# Side-chain edits at the interface between a nanobody and a PqqD family chaperone

The surface covered by the starting nanobody consists mainly of β-strands and adjoining loops, which offer exposed backbone, aliphatic and aromatic side chains, and a few charges. It belongs to the target, a PqqD family chaperone of lasso peptide biosynthesis from Streptomyces.

Target sequence: MKLSLARDVTLTPVDSGAVLLDGRRGRYYQLNASGSAILHKLLDGDTPAAAAASLSESAPVSEERVHQDVLALVRSLSEADLVEVTQ

Starting nanobody: QVQLVETGGGLVQPGGSLRLSCTASGFTFSNYAMNWVRQAPGKGLEWLSRIRGSDGTTKYADSVKGRFTISRDNAKNTLYLQMNSLQPDDTAVYFCARSEDGKRELDAMLDSWGQGTQVTVSS

Modelled complex:
Amino acid sequence: MKLSLARDVTLTPVDSGAVLLDGRRGRYYQLNASGSAILHKLLDGDTPAAAAASLSESAPVSEERVHQDVLALVRSLSEADLVEVTQ
Amino acid sequence: QVQLVETGGGLVQPGGSLRLSCTASGFTFSNYAMNWVRQAPGKGLEWLSRIRGSDGTTKYADSVKGRFTISRDNAKNTLYLQMNSLQPDDTAVYFCARSEDGKRELDAMLDSWGQGTQVTVSS
Repeated sequence: MKLSLARDVTLTPVDSGAVLLDGRRGRYYQLNASGSAILHKLLDGDTPAAAAASLSESAPVSEERVHQDVLALVRSLSEADLVEVTQ
Repeated sequence: QVQLVETGGGLVQPGGSLRLSCTASGFTFSNYAMNWVRQAPGKGLEWLSRIRGSDGTTKYADSVKGRFTISRDNAKNTLYLQMNSLQPDDTAVYFCARSEDGKRELDAMLDSWGQGTQVTVSS
């Protein structure tokens, strides 16, 4: 799986997360710190499993729970047309 | 009819300051969050800042934090952006935009936009 930002979507870092602005629709989406961390791992080329393994090393939650959160975020961003996913 | 009109743009030298205004009409201003967004030549839209109507809470893009200050005057239906320490990279059309004054971290719409005001930072 490979994930990238959709066309005309910009990512703006903020203190405790990020803002995605969809320039086509005029909508923005705020990610908290964990959502931002997940997205950065995926944009850097990590698979969902690799991102979950890496992020769970520094958190008091199971790798399986993190993996579920990663997959849920990918689904939400894809349904909002904020990212493109290729297999 | 919702209207947002930006004013206060212009030409400034590097290191200079400008204050942008956005006058709102056609809706209850204090019920909405207000945002500043800019578009530099040849670039995509960049979200800059938001101020909530309910409690005045602010948020800033890292690129402008410490240099720009968002504020609002609900009695005058006016949104402001004080821009200090301006640099050539701040050259853009600046838009104000309205969004729901919700608490959600995701999925907010900038449902009404102004026409924009040009800011040019050049020596």

All structures and outcomes described here are computed, and none has been checked by experiment. Residues are numbered sequentially along each chain, without an antibody numbering scheme.

In the starting model, the binder's CDR3 loop runs along target residues G26 to Q30, with binder A108 and L110 forming backbone hydrogen bonds to target Y28 and G26, respectively. R50 in CDR2 also hydrogen-bonds to target Y28. In the binder's framework, L45 bonds to target T10, W47 rests against target V14 and V19, D62 pairs with the backbone of target P13, and K65 forms a salt bridge with target D15. Each trial modifies the best design so far, initially this one.

1. R104G with D107G is predicted to impair binding. Binder R104 has no stable target contact, whereas D107 forms a salt bridge with target R27 and lies against Y29. The variant cannot be placed reliably, perhaps because two glycines loosen the loop while removing that charge pair. The starting design is kept.

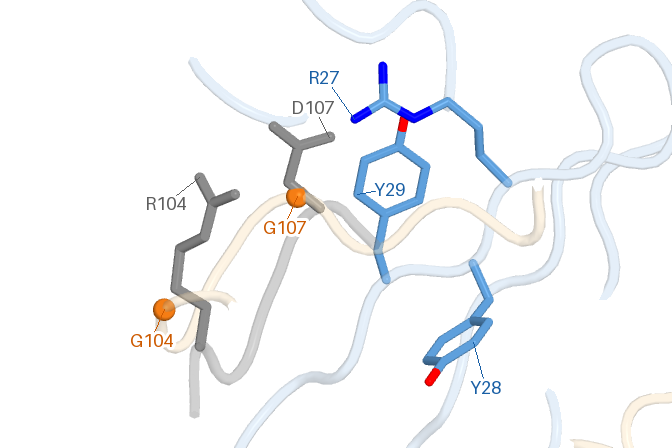
R104G and D107G are overlaid on the earlier pose near target R27, Y28 and Y29, with old side chains gray, new ones orange and target residues blue. Dashes in these pictures mark polar contacts in a single prediction; a bond that most other predictions lack is treated as absent in the text.

2. L106W with D107G is predicted to improve binding greatly. Leucine contacts target Y29 and Q30, while tryptophan keeps Y29 and reaches L31 and the helix residue S76. Glycine gives up the salt bridge and Y29 contact, but its backbone bonds to target R27 and Y28. The broad indole plausibly bridges strand and helix while glycine lets the backbones approach, although this trial cannot separate their contributions. Both edits are carried forward.

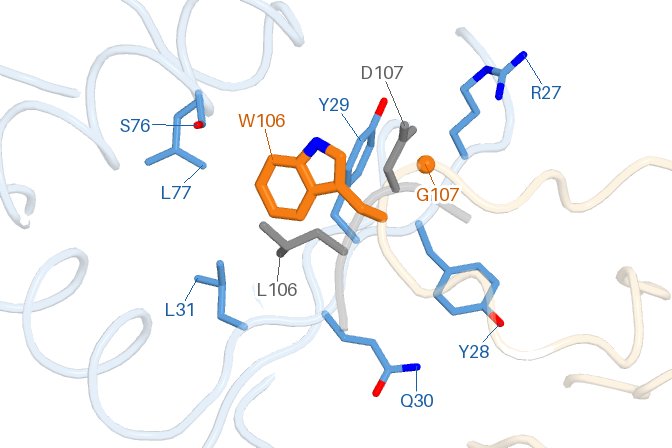
L106W and D107G are shown with target R27 to L31, S76 and L77.

3. R104P is predicted to destabilize the complex severely. The arginine sits near the like charge of target R27, and proline only grazes Q30. Binder E105 loses its backbone bond to target Q30, W106 its contact with target S76, and G107 its bond to target R27. Proline's rigidity probably distorts the loop, outweighing any relief of repulsion, and the edit is discarded.

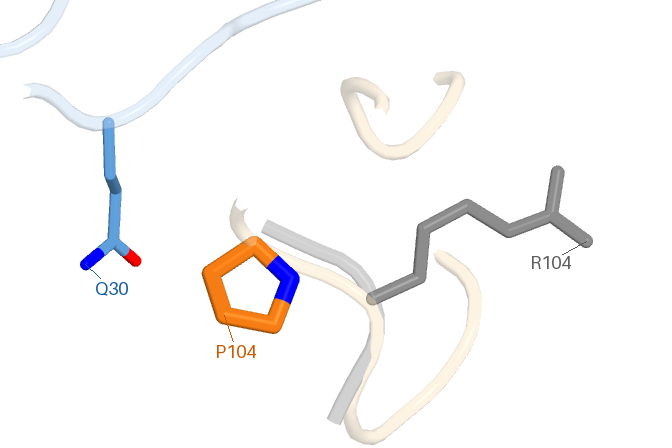
R104P is shown beside target Q30.

4. G107Y is predicted to diminish binding sharply. Glycine bonds through its backbone to target R27 and Y28, whereas the tyrosine variant has no dependable bound arrangement. A bulky ring may be incompatible with that close approach, and glycine stays.

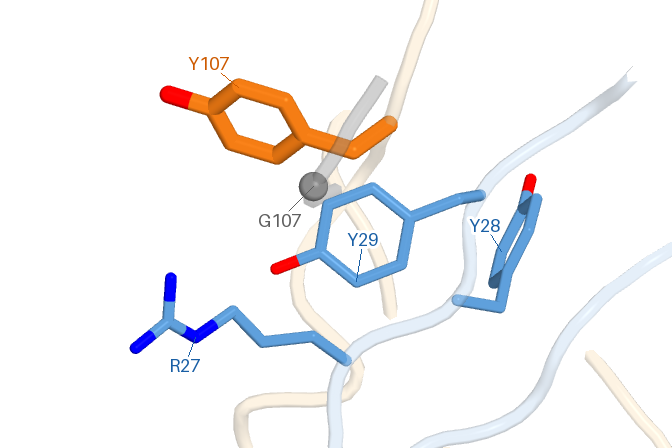
G107Y is shown with target R27, Y28 and Y29.

5. Together, W106L and L110M are predicted to impair binding severely. They replace the indole that touches target Y29, L31 and S76 and the leucine that lies on target Y28. The variant's placement is too uncertain to assign new contacts. Loss of the indole is a plausible cause, but methionine may contribute, and neither edit is kept.

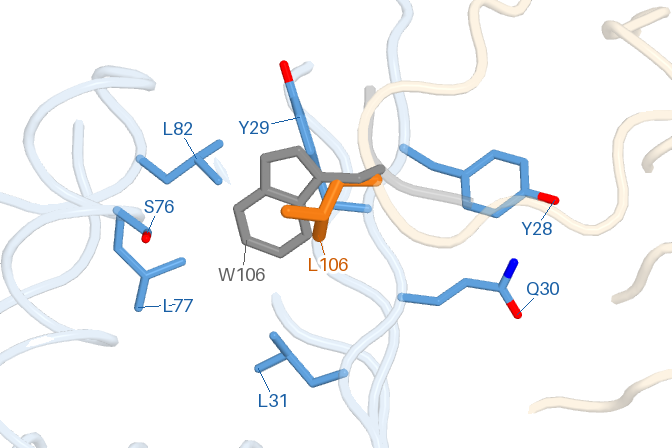
W106L is shown among target Y28 to L31, S76, L77 and L82.

6. E105T combined with G107V is predicted to destabilize the complex greatly. Threonine only brushes target Y28 and Q30, losing glutamate's backbone bond to Q30, while valine exchanges glycine's hydrogen bonds for contact with target Y29. Binder W106 now bonds to the backbone of target Q30 and leaves Y29 and S76. This suggests that the loop has slipped along the strand. The pair is rejected.

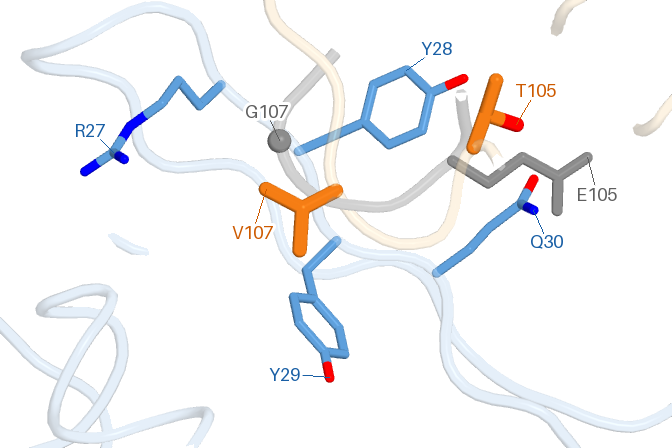
E105T and G107V are shown along target R27 to Q30.

7. The pair R104N and L110V is predicted to diminish binding substantially. Asparagine removes the positive charge near target R27 and lightly touches Q30. Valine preserves leucine's backbone bond to target G26 and contact with Y28, adding packing on G26, and binder R50 gains packing on target Y28. These contacts do not explain the decline, and neither edit is retained.

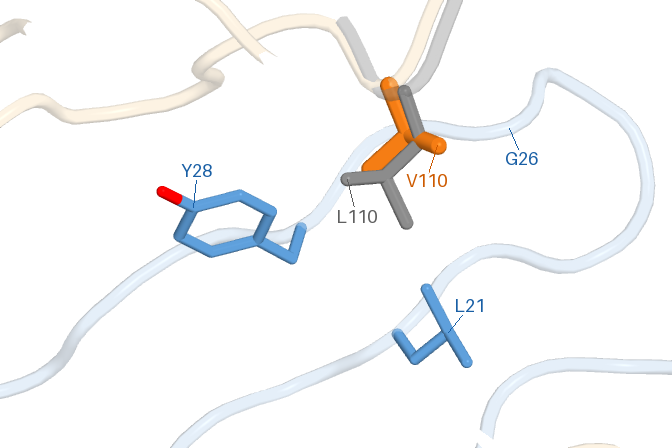
L110V is shown with target L21, G26 and Y28.

8. G107K is predicted to impair binding strongly. Lysine lies against target Y29 but lacks glycine's backbone bonds to R27 and Y28. Binder E105 also loses its hold on target Q30, and W106 loses target L31. As with tyrosine and valine, a side chain here seems to disturb the loop's fit, and glycine again stays.

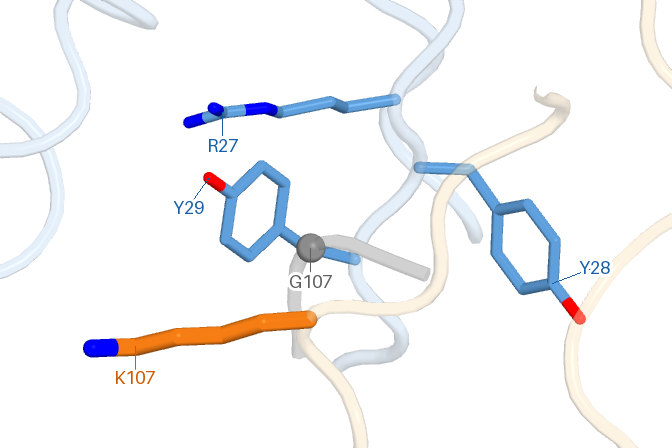
G107K is shown beside target R27, Y28 and Y29.

9. W106M is predicted to destabilize the complex by a wide margin. Tryptophan spans target Y29, L31 and S76, whereas the methionine variant finds no reliable position. Hydrophobicity alone appears insufficient, since a flexible thioether lacks the indole's broad, rigid face. Tryptophan is kept.

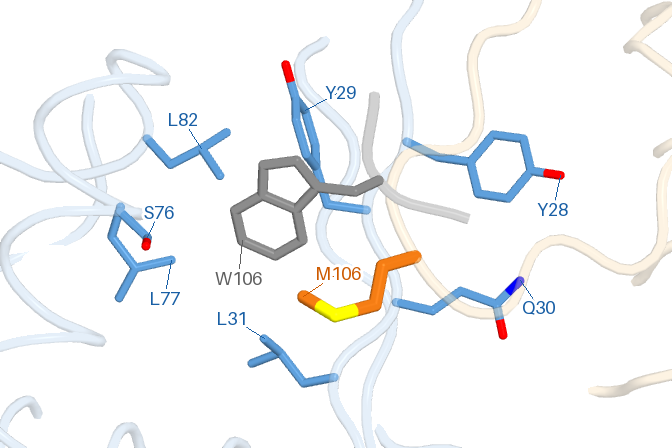
W106M is overlaid on the earlier pose near target Y29, L31, S76 and their neighbours.

10. E105P with M109E is predicted to diminish binding greatly. Proline has no amide hydrogen to donate, and it loses both the backbone bond and the packing that E105 makes with target Q30. Binder G107 also loses its bonds to target R27 and Y28. Meanwhile, E109 settles against target R27, which methionine only skims. The lost bonds cast suspicion on proline without isolating it, and the pair is dropped.

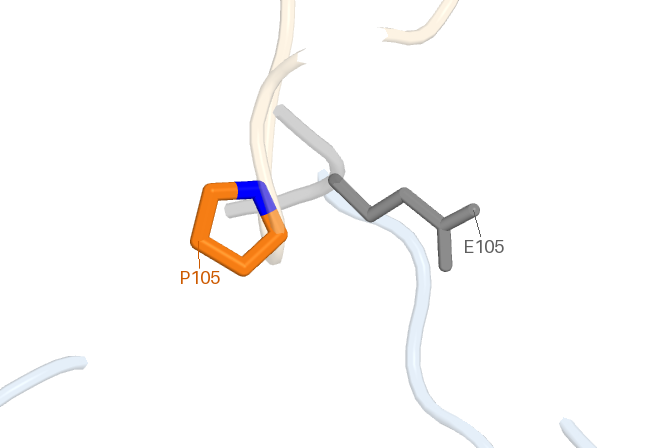
E105P is shown with the old binder laid onto the new pose and no target residue near enough to draw.

11. A108V is predicted to boost binding. Like alanine, valine bonds to the backbone of target Y28 and packs against that residue, and binder V37 gains a contact with target L21. A β-branched side chain favors extended backbone and adds nonpolar surface, either of which may help here. This variant becomes the best design so far.

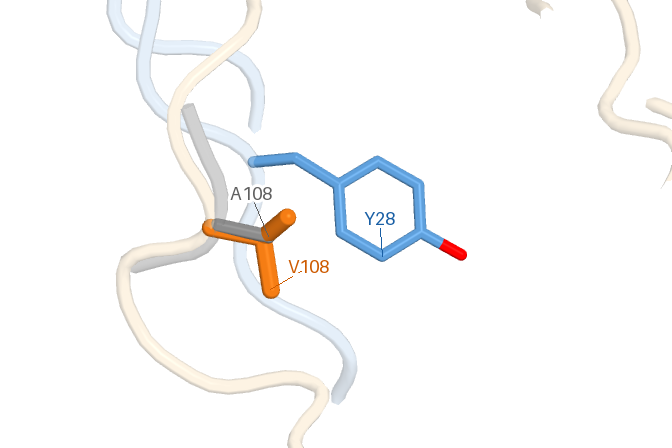
A108V is shown against target Y28.

12. On its own, E105P is predicted to impair binding severely. Glutamate contacts target Y28 and Q30 and pairs with the Q30 backbone, while the proline variant cannot be positioned with confidence. Proline alone is thus enough to do harm, probably by disrupting that pairing. The edit is discarded.

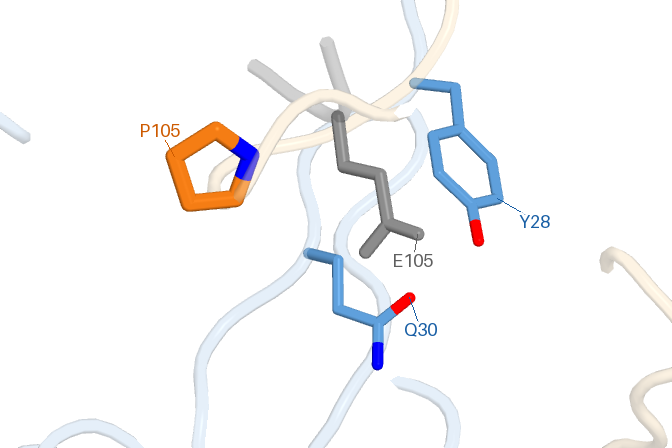
E105P is overlaid on the earlier pose beside target Y28 and Q30.

13. E105Q is predicted to leave binding essentially unchanged. Glutamine retains the backbone bond and packing with target Q30, though not the contact with Y28. The negative charge therefore seems less important than the backbone pairing. With no clear gain, the best design so far keeps E105.

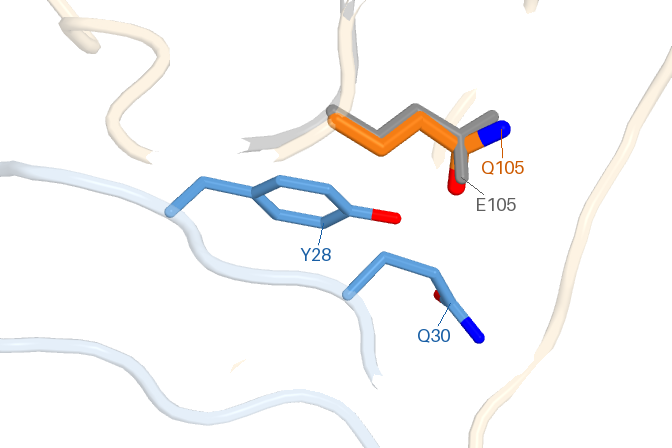
E105Q is shown with target Y28 and Q30.

14. M109E alone is predicted to stabilize the complex. Methionine lightly touches target R25, G26 and R27, and glutamate is similarly peripheral, near G26 and R27. Elsewhere, binder R50 gains a hydrogen bond to target Y28, K59 gains packing on target V14, and L110 on target Y28. Binder W47 loses contact with target Y28, and G107 its bond to target R27. A negative charge may suit the nearby target arginines, although no salt bridge appears. The edit is carried forward, showing that a useful change can be masked by its partner, as in trial 10.

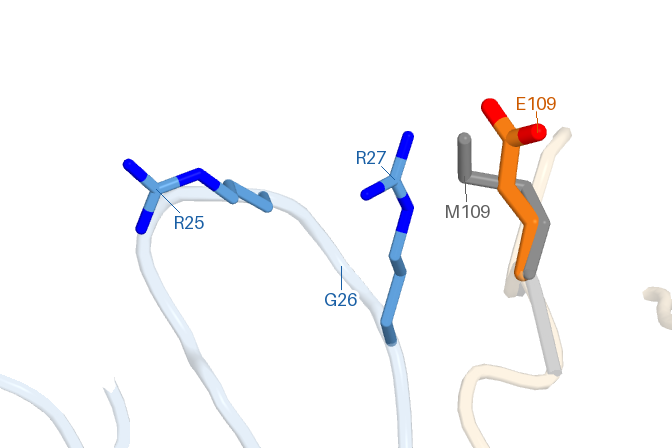
M109E is shown near target R25, G26 and R27.

15. L110F is predicted to diminish binding sharply. Phenylalanine keeps the backbone bond to target G26 and contact with Y28, but trades packing on G26 for L21. Binder W47 loses target L21 and K59 loses target V14, although K65 gains packing on target D15. The larger ring may compete with the framework for the same hydrophobic patch. Leucine stays.

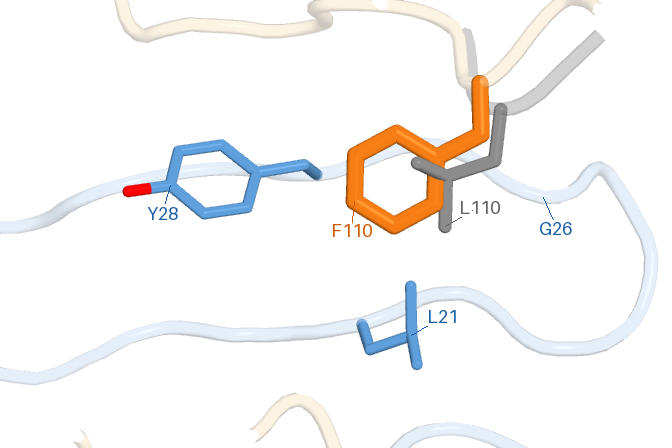
L110F is shown among target L21, G26 and Y28.

16. N35P, in CDR1, is predicted to make little difference to the stability of the complex. Asparagine scarcely reaches target Y28, and proline makes no persistent contact. Binder W47 regains target Y28, while R50 loses its bond to that residue and K59 its contact with target V14. These shifts may be minor or may offset one another. The edit is not adopted.

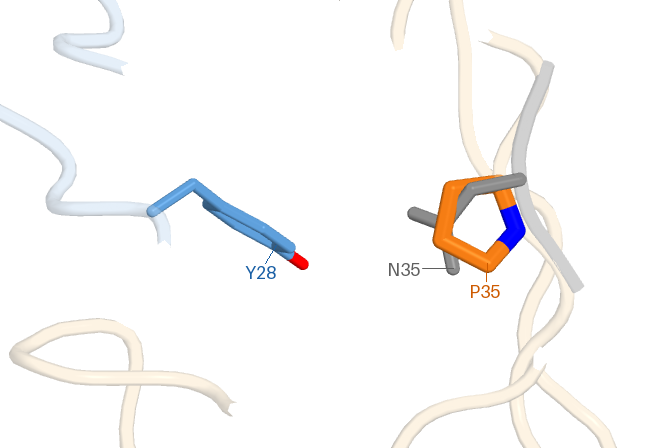
N35P is shown with target Y28.

17. W106Q is predicted to destabilize the complex greatly. In the best design so far, tryptophan contacts target Y29, L31, S76 and L82, whereas glutamine merely brushes Y28, Y29 and Q30. Binder K59 also loses packing on target Q30, while R50 gains it on target Y28. A smaller, polar amide seems poorly matched to this largely nonpolar site, and the edit is rejected.

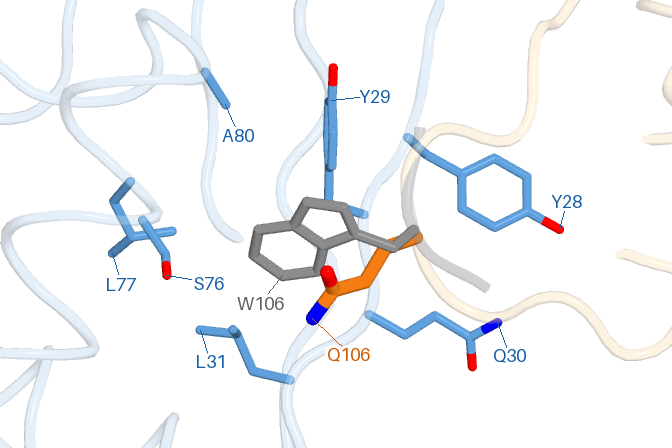
W106Q is shown with target Y28 to L31, S76, L77 and A80.

18. E109Y together with L110Y is predicted to impair binding heavily. The edits remove the negative charge near target R27 and the leucine fitted against target G26 and Y28, and no trustworthy bound arrangement emerges. Crowding at binder position 110 would agree with the phenylalanine result, but either tyrosine could be responsible. Neither is kept.

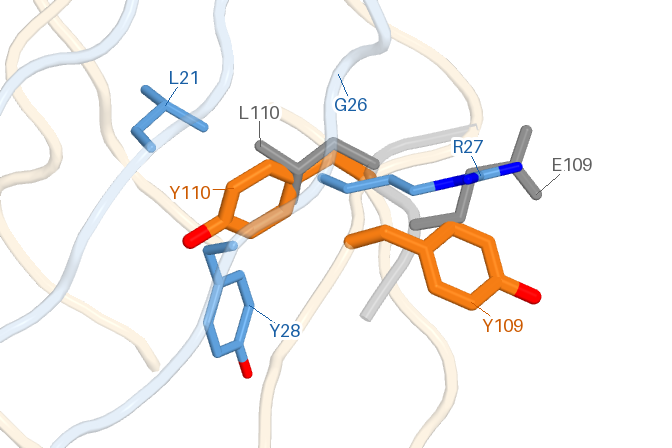
E109Y and L110Y are overlaid on the earlier pose near target L21, G26, R27 and Y28.

19. W106V is predicted to diminish binding greatly. Valine keeps contact with target Y29 but not with L31, S76 or L82. Binder G107 loses its backbone bond to target Y28, and K59 its contact with target V14. Valine is apparently too short to span the site, and tryptophan is retained.

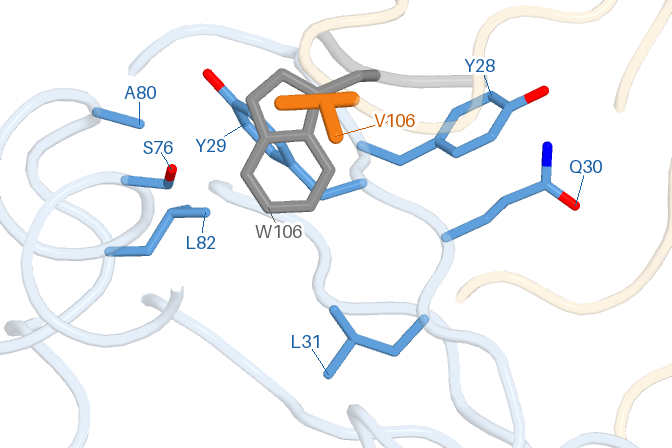
W106V is shown with target Y28 to L31, S76, A80 and L82.

The best design overall is the one from trial 14, carrying L106W, D107G, A108V and M109E. Its interface is modelled with confidence, and the edits together are predicted to improve binding greatly over the starting nanobody.

Final sequence: QVQLVETGGGLVQPGGSLRLSCTASGFTFSNYAMNWVRQAPGKGLEWLSRIRGSDGTTKYADSVKGRFTISRDNAKNTLYLQMNSLQPDDTAVYFCARSEDGKREWGVELDSWGQGTQVTVSS

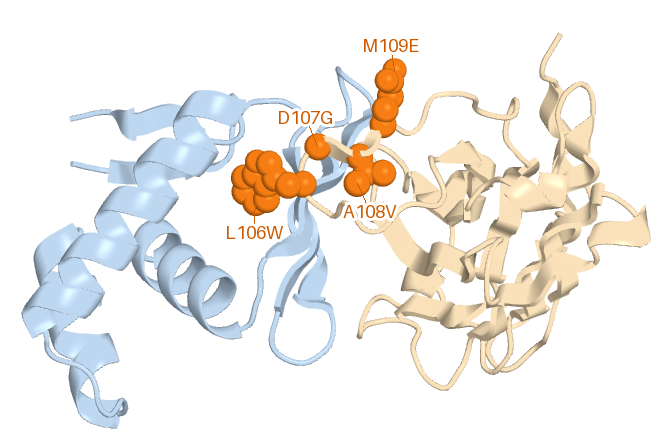
The whole final complex is shown with the target pale blue, the binder pale orange and the side chains that differ from the start as orange spheres.

For this target, the predictions favor a CDR3 that pairs its backbone with the target's strand, joining binder 105 to target Q30, binder 107 and 108 to target Y28, and binder 110 to target G26. Outside this loop, binder W47 covers target V14, V19 and L21, while binder L45, R50, K59, D62 and K65 supply polar contacts, although no trial tests these positions.

The clearest side-chain preference is for tryptophan at binder 106, reaching from target Y29 and L31 to S76 and L82, with glycine beside it at 107. The predictions also favor valine over alanine at 108, glutamate over methionine at 109 near the target's arginines, and leucine at 110. Position 105 accepts glutamate or glutamine. Arginine at 104 is best retained, since every variant replacing it fares worse, though only proline is tested alone. The changes to avoid, on these predictions, are proline at 104 or 105, a smaller nonaromatic residue at 106, a bulky or branched side chain at 107, and an aromatic ring at 110.